Side-chain replacements in a minibinder against a C2 domain-containing protein

The target is a C2 domain-containing protein from Mesangiospermae.

Target sequence: MSGLLEIMLVDAHGLPESDVVGKMDPYVLIQYKTHKLKSYVAKGQGSNPVWNDKFTLWVDYPEPNGHYDVRFRIFDRDTLSADDLIGETTICVKDIVELGVEKGKAMVEPRKYSVFESKNGELTADRAGDLHVGLTFTTKQ

Starting binder sequence: QEEFTDEEDEEYLDQIYKDDNDEVFNDPDYDEPTARRRRAAHIRRLEEFMERREERQRRRRLLQ

Folding the sequences together gives this model.
């Protein structure tokens, strides 16, 4: 069995601001297994960016290696230096995939997920705002 | 002719996703009409891949 997982990236709220003058230009790097997708850059939107961007991933069920985690990393785009990682969250999509396989289609309406700071590749307990994400899985034959 | 393995399927999917990313990051004026075109094209490529994979699997079952 396989299907298409639609990710609705709505917005984020309460992202920590830089001390420098000017507003952040946030974007989200979405990763599932080795696959990466990037949102468009919410230029000048600072701590409360709105994307209303959609992403579609192919997901197998059962996934042979048990990979059902989708990782969301939020970056501040910088044209003159490396982009700064603001924070991240991971959403497990196994339950919606299983329900979608059973029912043909399953949906989780957009909800808020806590974003946490990342330091040296390691999540901390420090909150870095919320990410508003919806999920839909449609089984394909 | 050529047979696709599970690893080759994953590499092809990865390329579909990478092509989509390049469009986003190479357009400094990315806007809603561009996003809508990208989403439709991306979904179409995934659906085409799925149809081809299903055809390969059906063909394999018929050869048994």
């Amino acid at each position: 069995m396989s299907g298409l997982l639609e990710i609705m990236l709505v917005d984020a709220h309460g992202l920590p601001e830089s001390d420098v003058v000017g507003k952040m230009d946030p974007y989200v790097l979405i990763q599932y297994k080795t696959h990466k997708l990037k949102s468009y850059v919410a230029k000048g939107q600072g701590s409360n960016p709105v994307w209303n961007d959609k992403f579609t991933l192919w997901v197998d069920y059962p996934e042979p290696n048990g990979h059902y985690d989708v990782r969301f990393r939020i970056f501040d785009r910088d044209t003159l230096s490396a982009d700064d990682l603001i924070g991240e969250t991971t959403i497990c999509v196994k339950d919606i995939v299983e329900l979608g396989v059973e029912k043909g289609k399953a949906m989780v309406e957009p909800r808020k997920y806590s974003v946490f700071e990342s330091k040296n590749g390691e999540l901390t307990a420090d909150r870095a705002g919320d990410l508003h994400v919806g999920l839909t899985f449609t089984t394909k034959q | 002719q050529e047979e696709f393995t599970d690893e080759e399927d994953e590499e092809y999917l990865d390329q579909i996703y990478k092509d989509d990313n390049d469009e986003v990051f190479n357009d400094p004026d990315y806007d809603e009409p561009t996003a809508r075109r990208r989403r439709a094209a991306h979904i179409r490529r995934l659906e085409e891949f799925m149809e081809r994979r299903e055809e390969r699997q059906r063909r394999r079952r018929l050869l048994q």

All structures and binding effects here are computed rather than measured, and may be mistaken.

Following V24L/P28D, the binder is predicted to bind about as strongly as the starting design, which remains the running best. Val24, in the binder's first helix, rests against target Tyr40, whereas Leu24 only grazes target Lys38 and Ser39. In the binder's loop, Asp28 loses the backbone hydrogen bond that Pro28 makes to target Lys43. Neither original contact appears essential.

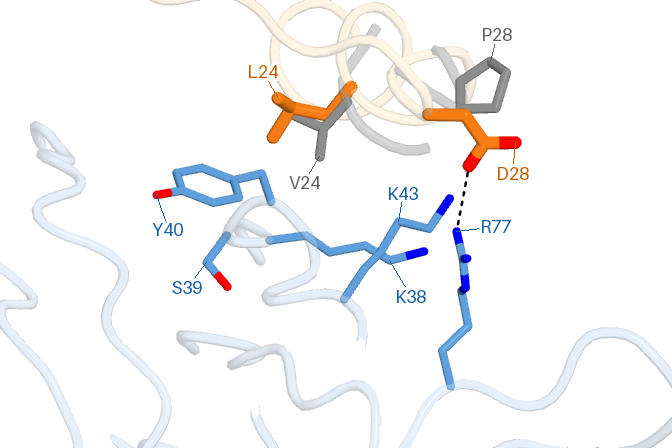
V24L/P28D near target Lys38, Ser39, Tyr40 and Lys43, with old side chains gray, new ones orange and target residues blue. The close-ups each come from a single predicted structure, whose polar contacts are dashed; the discussion ignores those that don't recur across predictions.

Given D20Y/M50V, binding is expected to improve, and both replacements are carried forward. In the first helix, Asp20 hardly reaches target Leu37, while Tyr20 lies against it and hydrogen-bonds to the backbone of target Lys38. In the second helix, Val50 keeps methionine's contacts with target Leu4, Trp58 and Lys140. An aromatic ring plausibly suits a leucine better than a carboxylate does, but the binder also shifts, and this candidate cannot separate the two replacements.

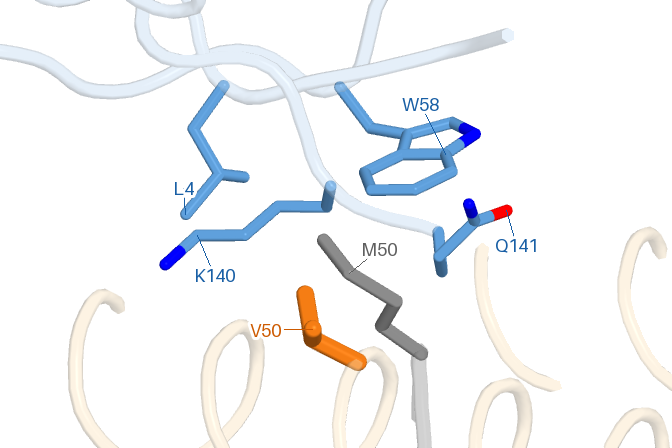
M50V with target Leu4, Trp58, Lys140 and Gln141.

R53Y, in the binder's second helix, strengthens predicted binding and joins the running best. Arg53 contacts target Trp58 and hydrogen-bonds to the backbone of Gln141. Tyr53 keeps the Trp58 contact, adds target Ser2 and Lys140, and bonds to the Ser2 backbone instead. A rigid ring with a polar tip seems well matched to this patch, where the two ends of the target sequence meet.

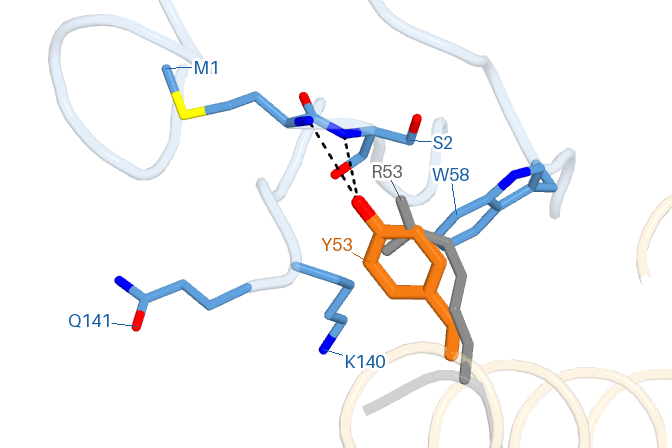
R53Y with target Ser2, Trp58, Lys140 and Gln141.

Compared with the running best, the F49L candidate ranks far lower for predicted binding and is set aside. Phe49, in the second helix, sits against target Trp58, and leucine would remove that pairing of aromatic rings. The altered binder cannot be placed reliably on the target, so its contacts are unknown and this explanation is tentative.

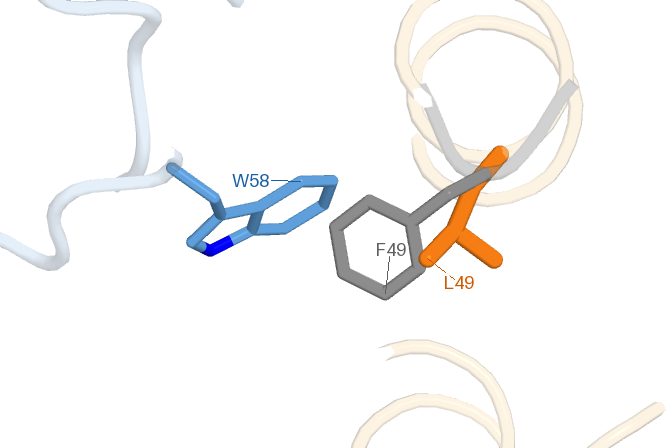
F49L with target Trp58.

The Y30D change is roughly neutral for modelled binding and is not kept. Tyr30, in the loop, touches target Lys38, Ser39 and Tyr40 and shares a backbone hydrogen bond with Val41, while Asp30 has no lasting contact. The binder shifts, and its Glu10 gains a salt bridge to target Lys33 and a hydrogen bond to His35, which may offset the loss.

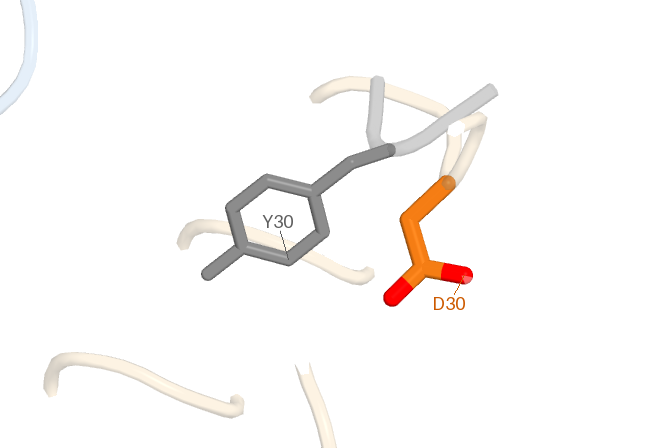
Y30D, with the old binder overlaid on the new pose and no target residue close enough to draw.

With V50M, the binder is predicted to bind less readily, so Val50 stays. Methionine retains target Leu4, Trp58 and Lys140 and also reaches Ser2 and Gly3, but binder Tyr53 loses its bond to Ser2 and its contact with Lys140. The longer side chain may crowd the tyrosine one helical turn away. This reversal supports valine in its own right, at least alongside Tyr53.

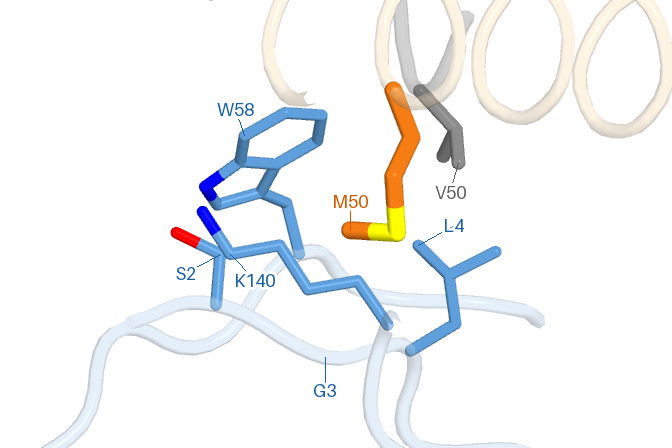
V50M with target Ser2, Gly3, Leu4, Trp58 and Lys140.

Following P28E, computed binding is about as strong as before, and proline is retained. Both residues hydrogen-bond to target Arg77 through the loop backbone, an interaction that needs no particular side chain. The added negative charge forms no salt bridge with the arginine.

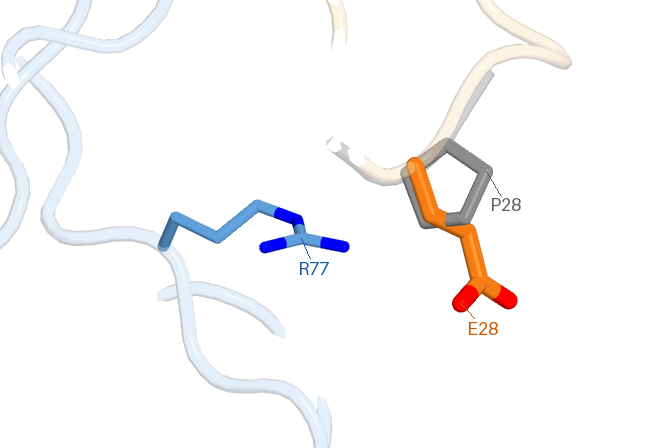
P28E with target Arg77.

Given N21G/Q57D, binding is expected to be essentially unaltered, and neither replacement is adopted. In the first helix, glycine gives up the contact of Asn21 with target Lys36. In the second, Gln57 leans on target Gln141, which the shorter Asp57 scarcely reaches. Binder Tyr53 also loses its hydrogen bond to target Ser2. The contacts do not explain why these losses are tolerated, but they caution against treating that bond as decisive.

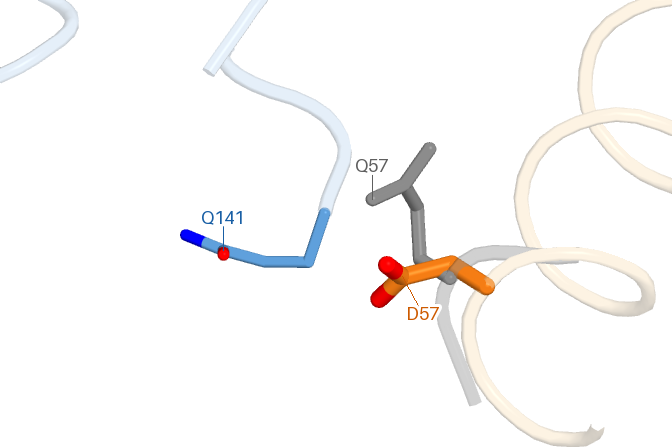
Q57D with target Gln141.

H42F, in the second helix, strengthens modelled binding and is carried forward. Histidine and phenylalanine both lie against target Leu37, but the wholly nonpolar ring is probably the better partner for a leucine. Nearby, binder Ile43 gains contact with target Thr56, and binder Leu46 with target Leu4, suggesting that the helix settles more closely onto the target's strands.

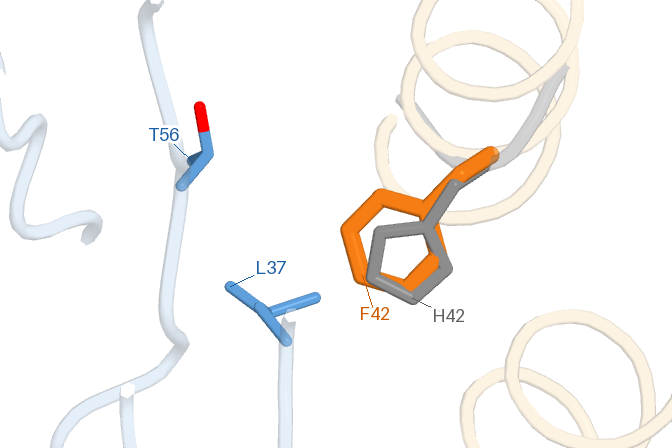
H42F with target Leu37 and Thr56.

Against the running best, the E32I candidate ranks lower for computed binding and is dropped. Both side chains, early in the second helix, contact target Tyr40, but with isoleucine the backbone hydrogen bond between binder Tyr30 and target Val41 disappears. A branched, nonpolar residue may disturb the adjoining loop. That account is incomplete, since Y30D gives up the same bond without an evident penalty.

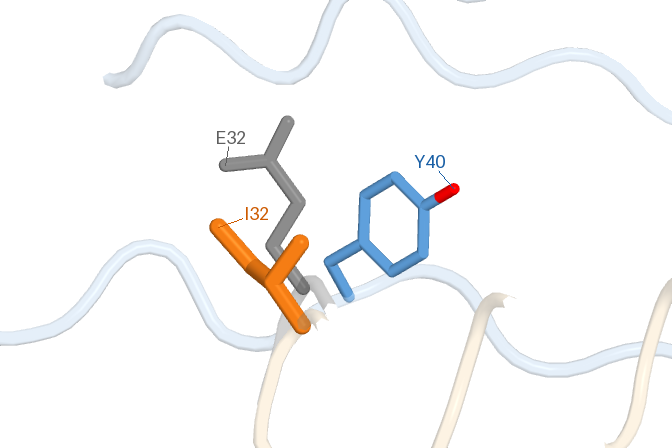
E32I with target Tyr40.

The V24A/Y53R change greatly hurts predicted binding and is discarded. Ala24 still touches target Lys38, as valine does, and adds a backbone hydrogen bond to it. Arg53 keeps only target Trp58, giving up the tyrosine's contacts with Ser2 and Lys140, while binder Gln57 parts from target Gln141. The lost contacts cluster around position 53, although this pair alone cannot apportion the effect.

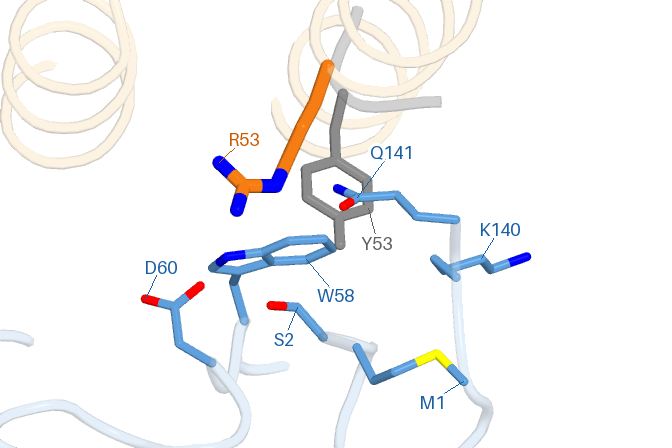
Y53R with target Ser2, Trp58, Asp60, Lys140 and Gln141.

Carrying P28E, this time alongside Phe42, the binder is predicted to bind much as before, and Pro28 again stays. The backbone hydrogen bond to target Arg77 persists with either residue, reinforcing the view that this side chain matters little.

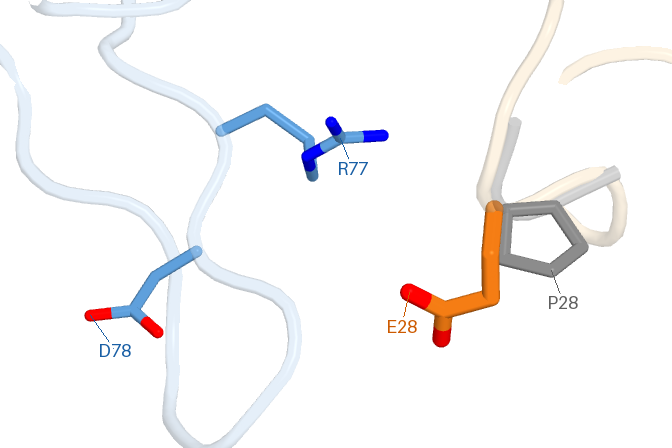
P28E with target Arg77 and Asp78.

Following E54D, the binder is expected to bind more weakly, so Glu54 is retained. Glutamate extends from the second helix to rest against target Gln141, whereas aspartate only brushes Lys140 and Gln141. Neighbouring binder Tyr53 also loses both its packing and its hydrogen bond with target Ser2. Because the charge is unchanged, shorter reach is a likely cause, and aspartate's lower preference for helices may contribute.

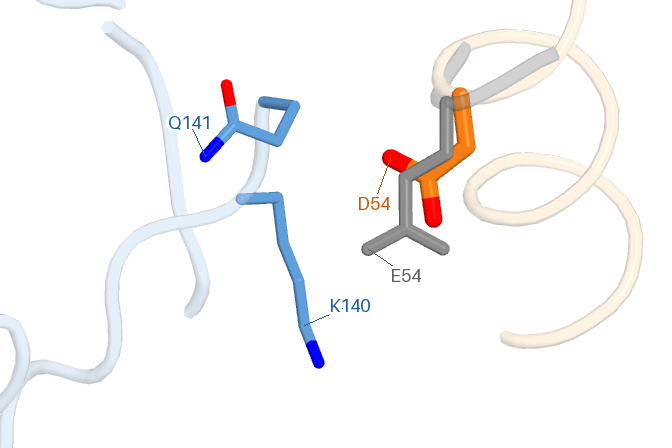
E54D with target Lys140 and Gln141.

Given F25H, predicted binding is sharply diminished, and the running best stands. Phe25, late in the first helix, contacts target Leu29, Lys36 and Lys38, of which histidine keeps only Lys38. The binder shifts, separating its Val24 from target Lys38 and breaking its loop's bond to target Arg77. The leucine and the hydrocarbon stems of the lysines probably form a nonpolar surface that a smaller, polar ring covers poorly.

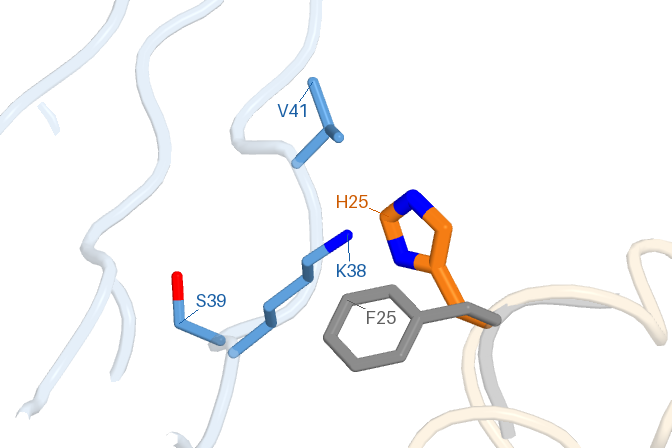
F25H with target Lys38, Ser39 and Val41, the old binder overlaid on the new pose.

F49L, now in the binder containing Phe42, weakens computed binding and is again rejected. Here Leu49 does reach target Trp58, as phenylalanine does. However, binder Ile43 loses target Thr56, and binder Tyr53 loses its bond to target Ser2 and its contact with Lys140. Both F49L candidates are consistent with a flat ring fitting the tryptophan better and helping to seat the second helix.

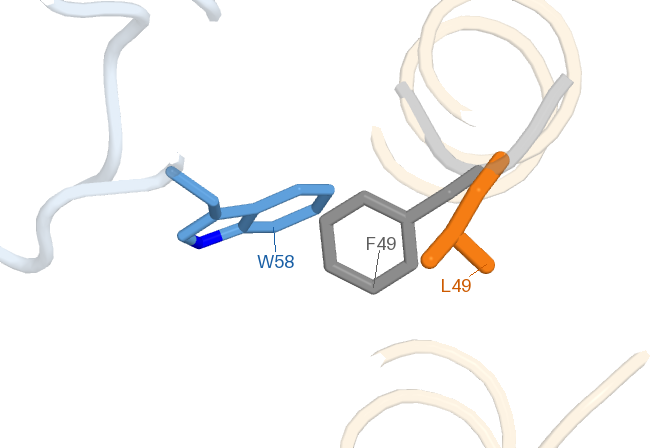
F49L beside target Trp58.

Relative to the running best, the D14T/Y17W candidate ranks far lower for predicted binding and is not kept. Both positions lie in the first helix. Thr14 loses the hydrogen bond that Asp14 makes to target His35, while Trp17 touches the same target residues as Tyr17, namely His35, Leu37 and Leu57. Binder Leu13, Phe42 and Ile43 lose contact with target His35, Leu37 and Thr56, respectively. The missing bond, the bulkier ring or both could be responsible.

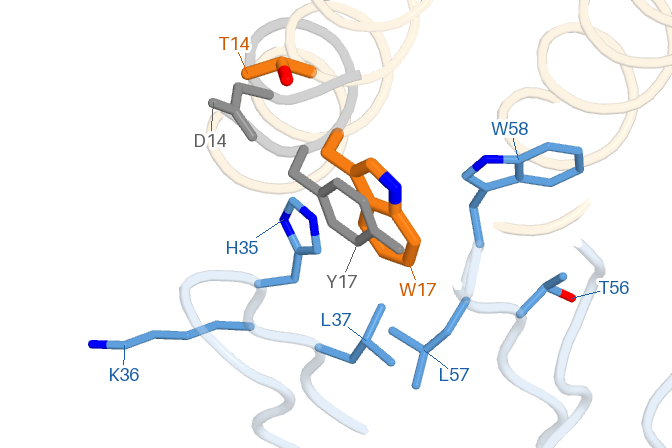
D14T/Y17W with target His35, Leu37, Thr56 and Leu57.

The Y53R change on its own hurts modelled binding, and tyrosine stays. Arginine again holds target Trp58 but neither Ser2 nor Lys140, and its positive charge may be unwelcome near that lysine. The decline is smaller than with V24A/Y53R, which suggests that shortening Val24 adds to the loss in that pair.

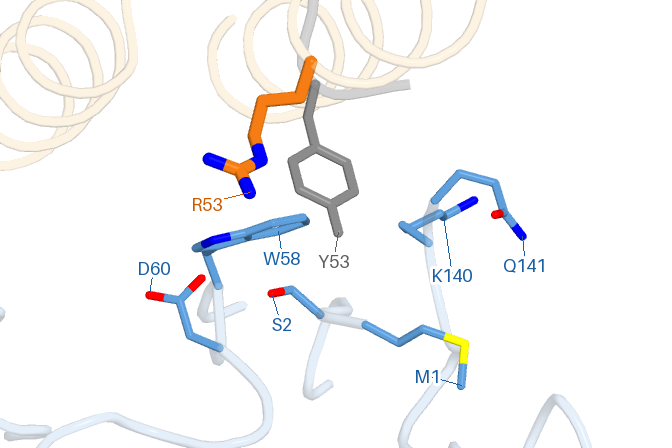
Y53R beside target Ser2, Trp58, Asp60, Lys140 and Gln141.

With N21Y, the binder is expected to bind about as before, and Asn21 is retained. Tyrosine keeps the contact with target Lys36 and adds Leu29, but binder Phe25, one turn along the first helix, loses target Leu29 and Lys38. The two rings appear to compete for one surface, leaving no net gain.

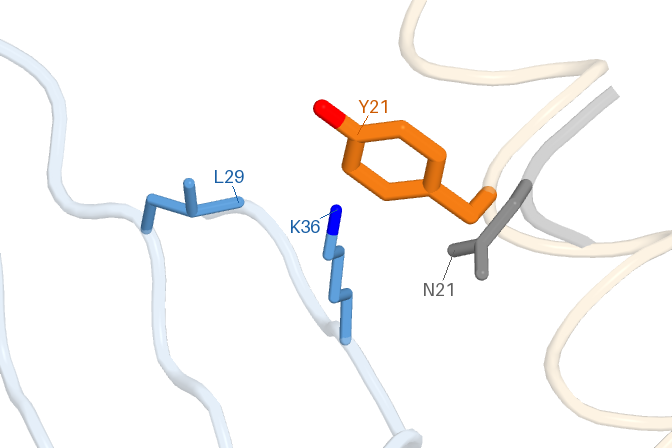
N21Y with target Leu29 and Lys36.

The best design overall carries D20Y/H42F/M50V/R53Y. Its predicted binding is far better than that of the starting design, and its interface is modelled with confidence.

Final binder sequence: QEEFTDEEDEEYLDQIYKDYNDEVFNDPDYDEPTARRRRAAFIRRLEEFVERYEERQRRRRLLQ

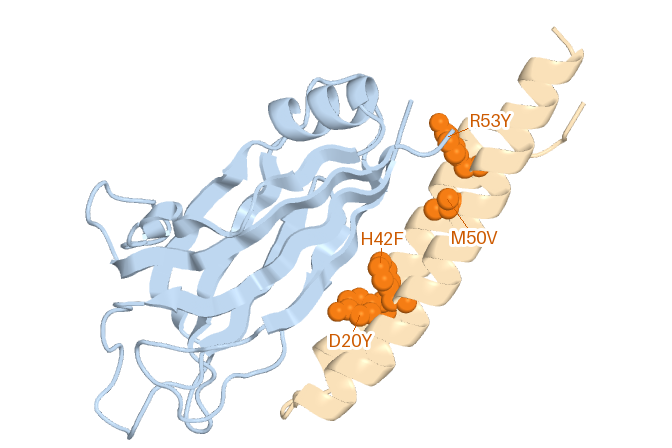
The whole final complex, with the target pale blue, the binder pale orange and the side chains that differ from the start as orange spheres.

The predictions favor a binder that covers the target's strands with aromatic and nonpolar side chains of suitable size. Around target Trp58, they prefer phenylalanine at binder position 49, a compact valine at 50, a tyrosine at 53 that also reaches target Ser2 and Lys140, and a glutamate at 54 long enough to meet target Gln141. Target Leu37 is best served by binder Phe42, with Tyr20 a plausible contributor that is never tested alone. The patch formed by target Leu29, Lys36 and Lys38 favors binder Phe25. Binder Asp14 and Tyr17, beside target His35, and Val24, beside target Lys38, are worth preserving, although that evidence comes from paired replacements.

Binder positions 21, 28, 30 and 57 tolerate the replacements tried but gain nothing in predicted binding. The predictions disfavor histidine at 25, isoleucine at 32, leucine at 49, methionine at 50, arginine at 53 and aspartate at 54. They also argue against enlarging a side chain simply to touch more of the target when doing so displaces a well-seated neighbour.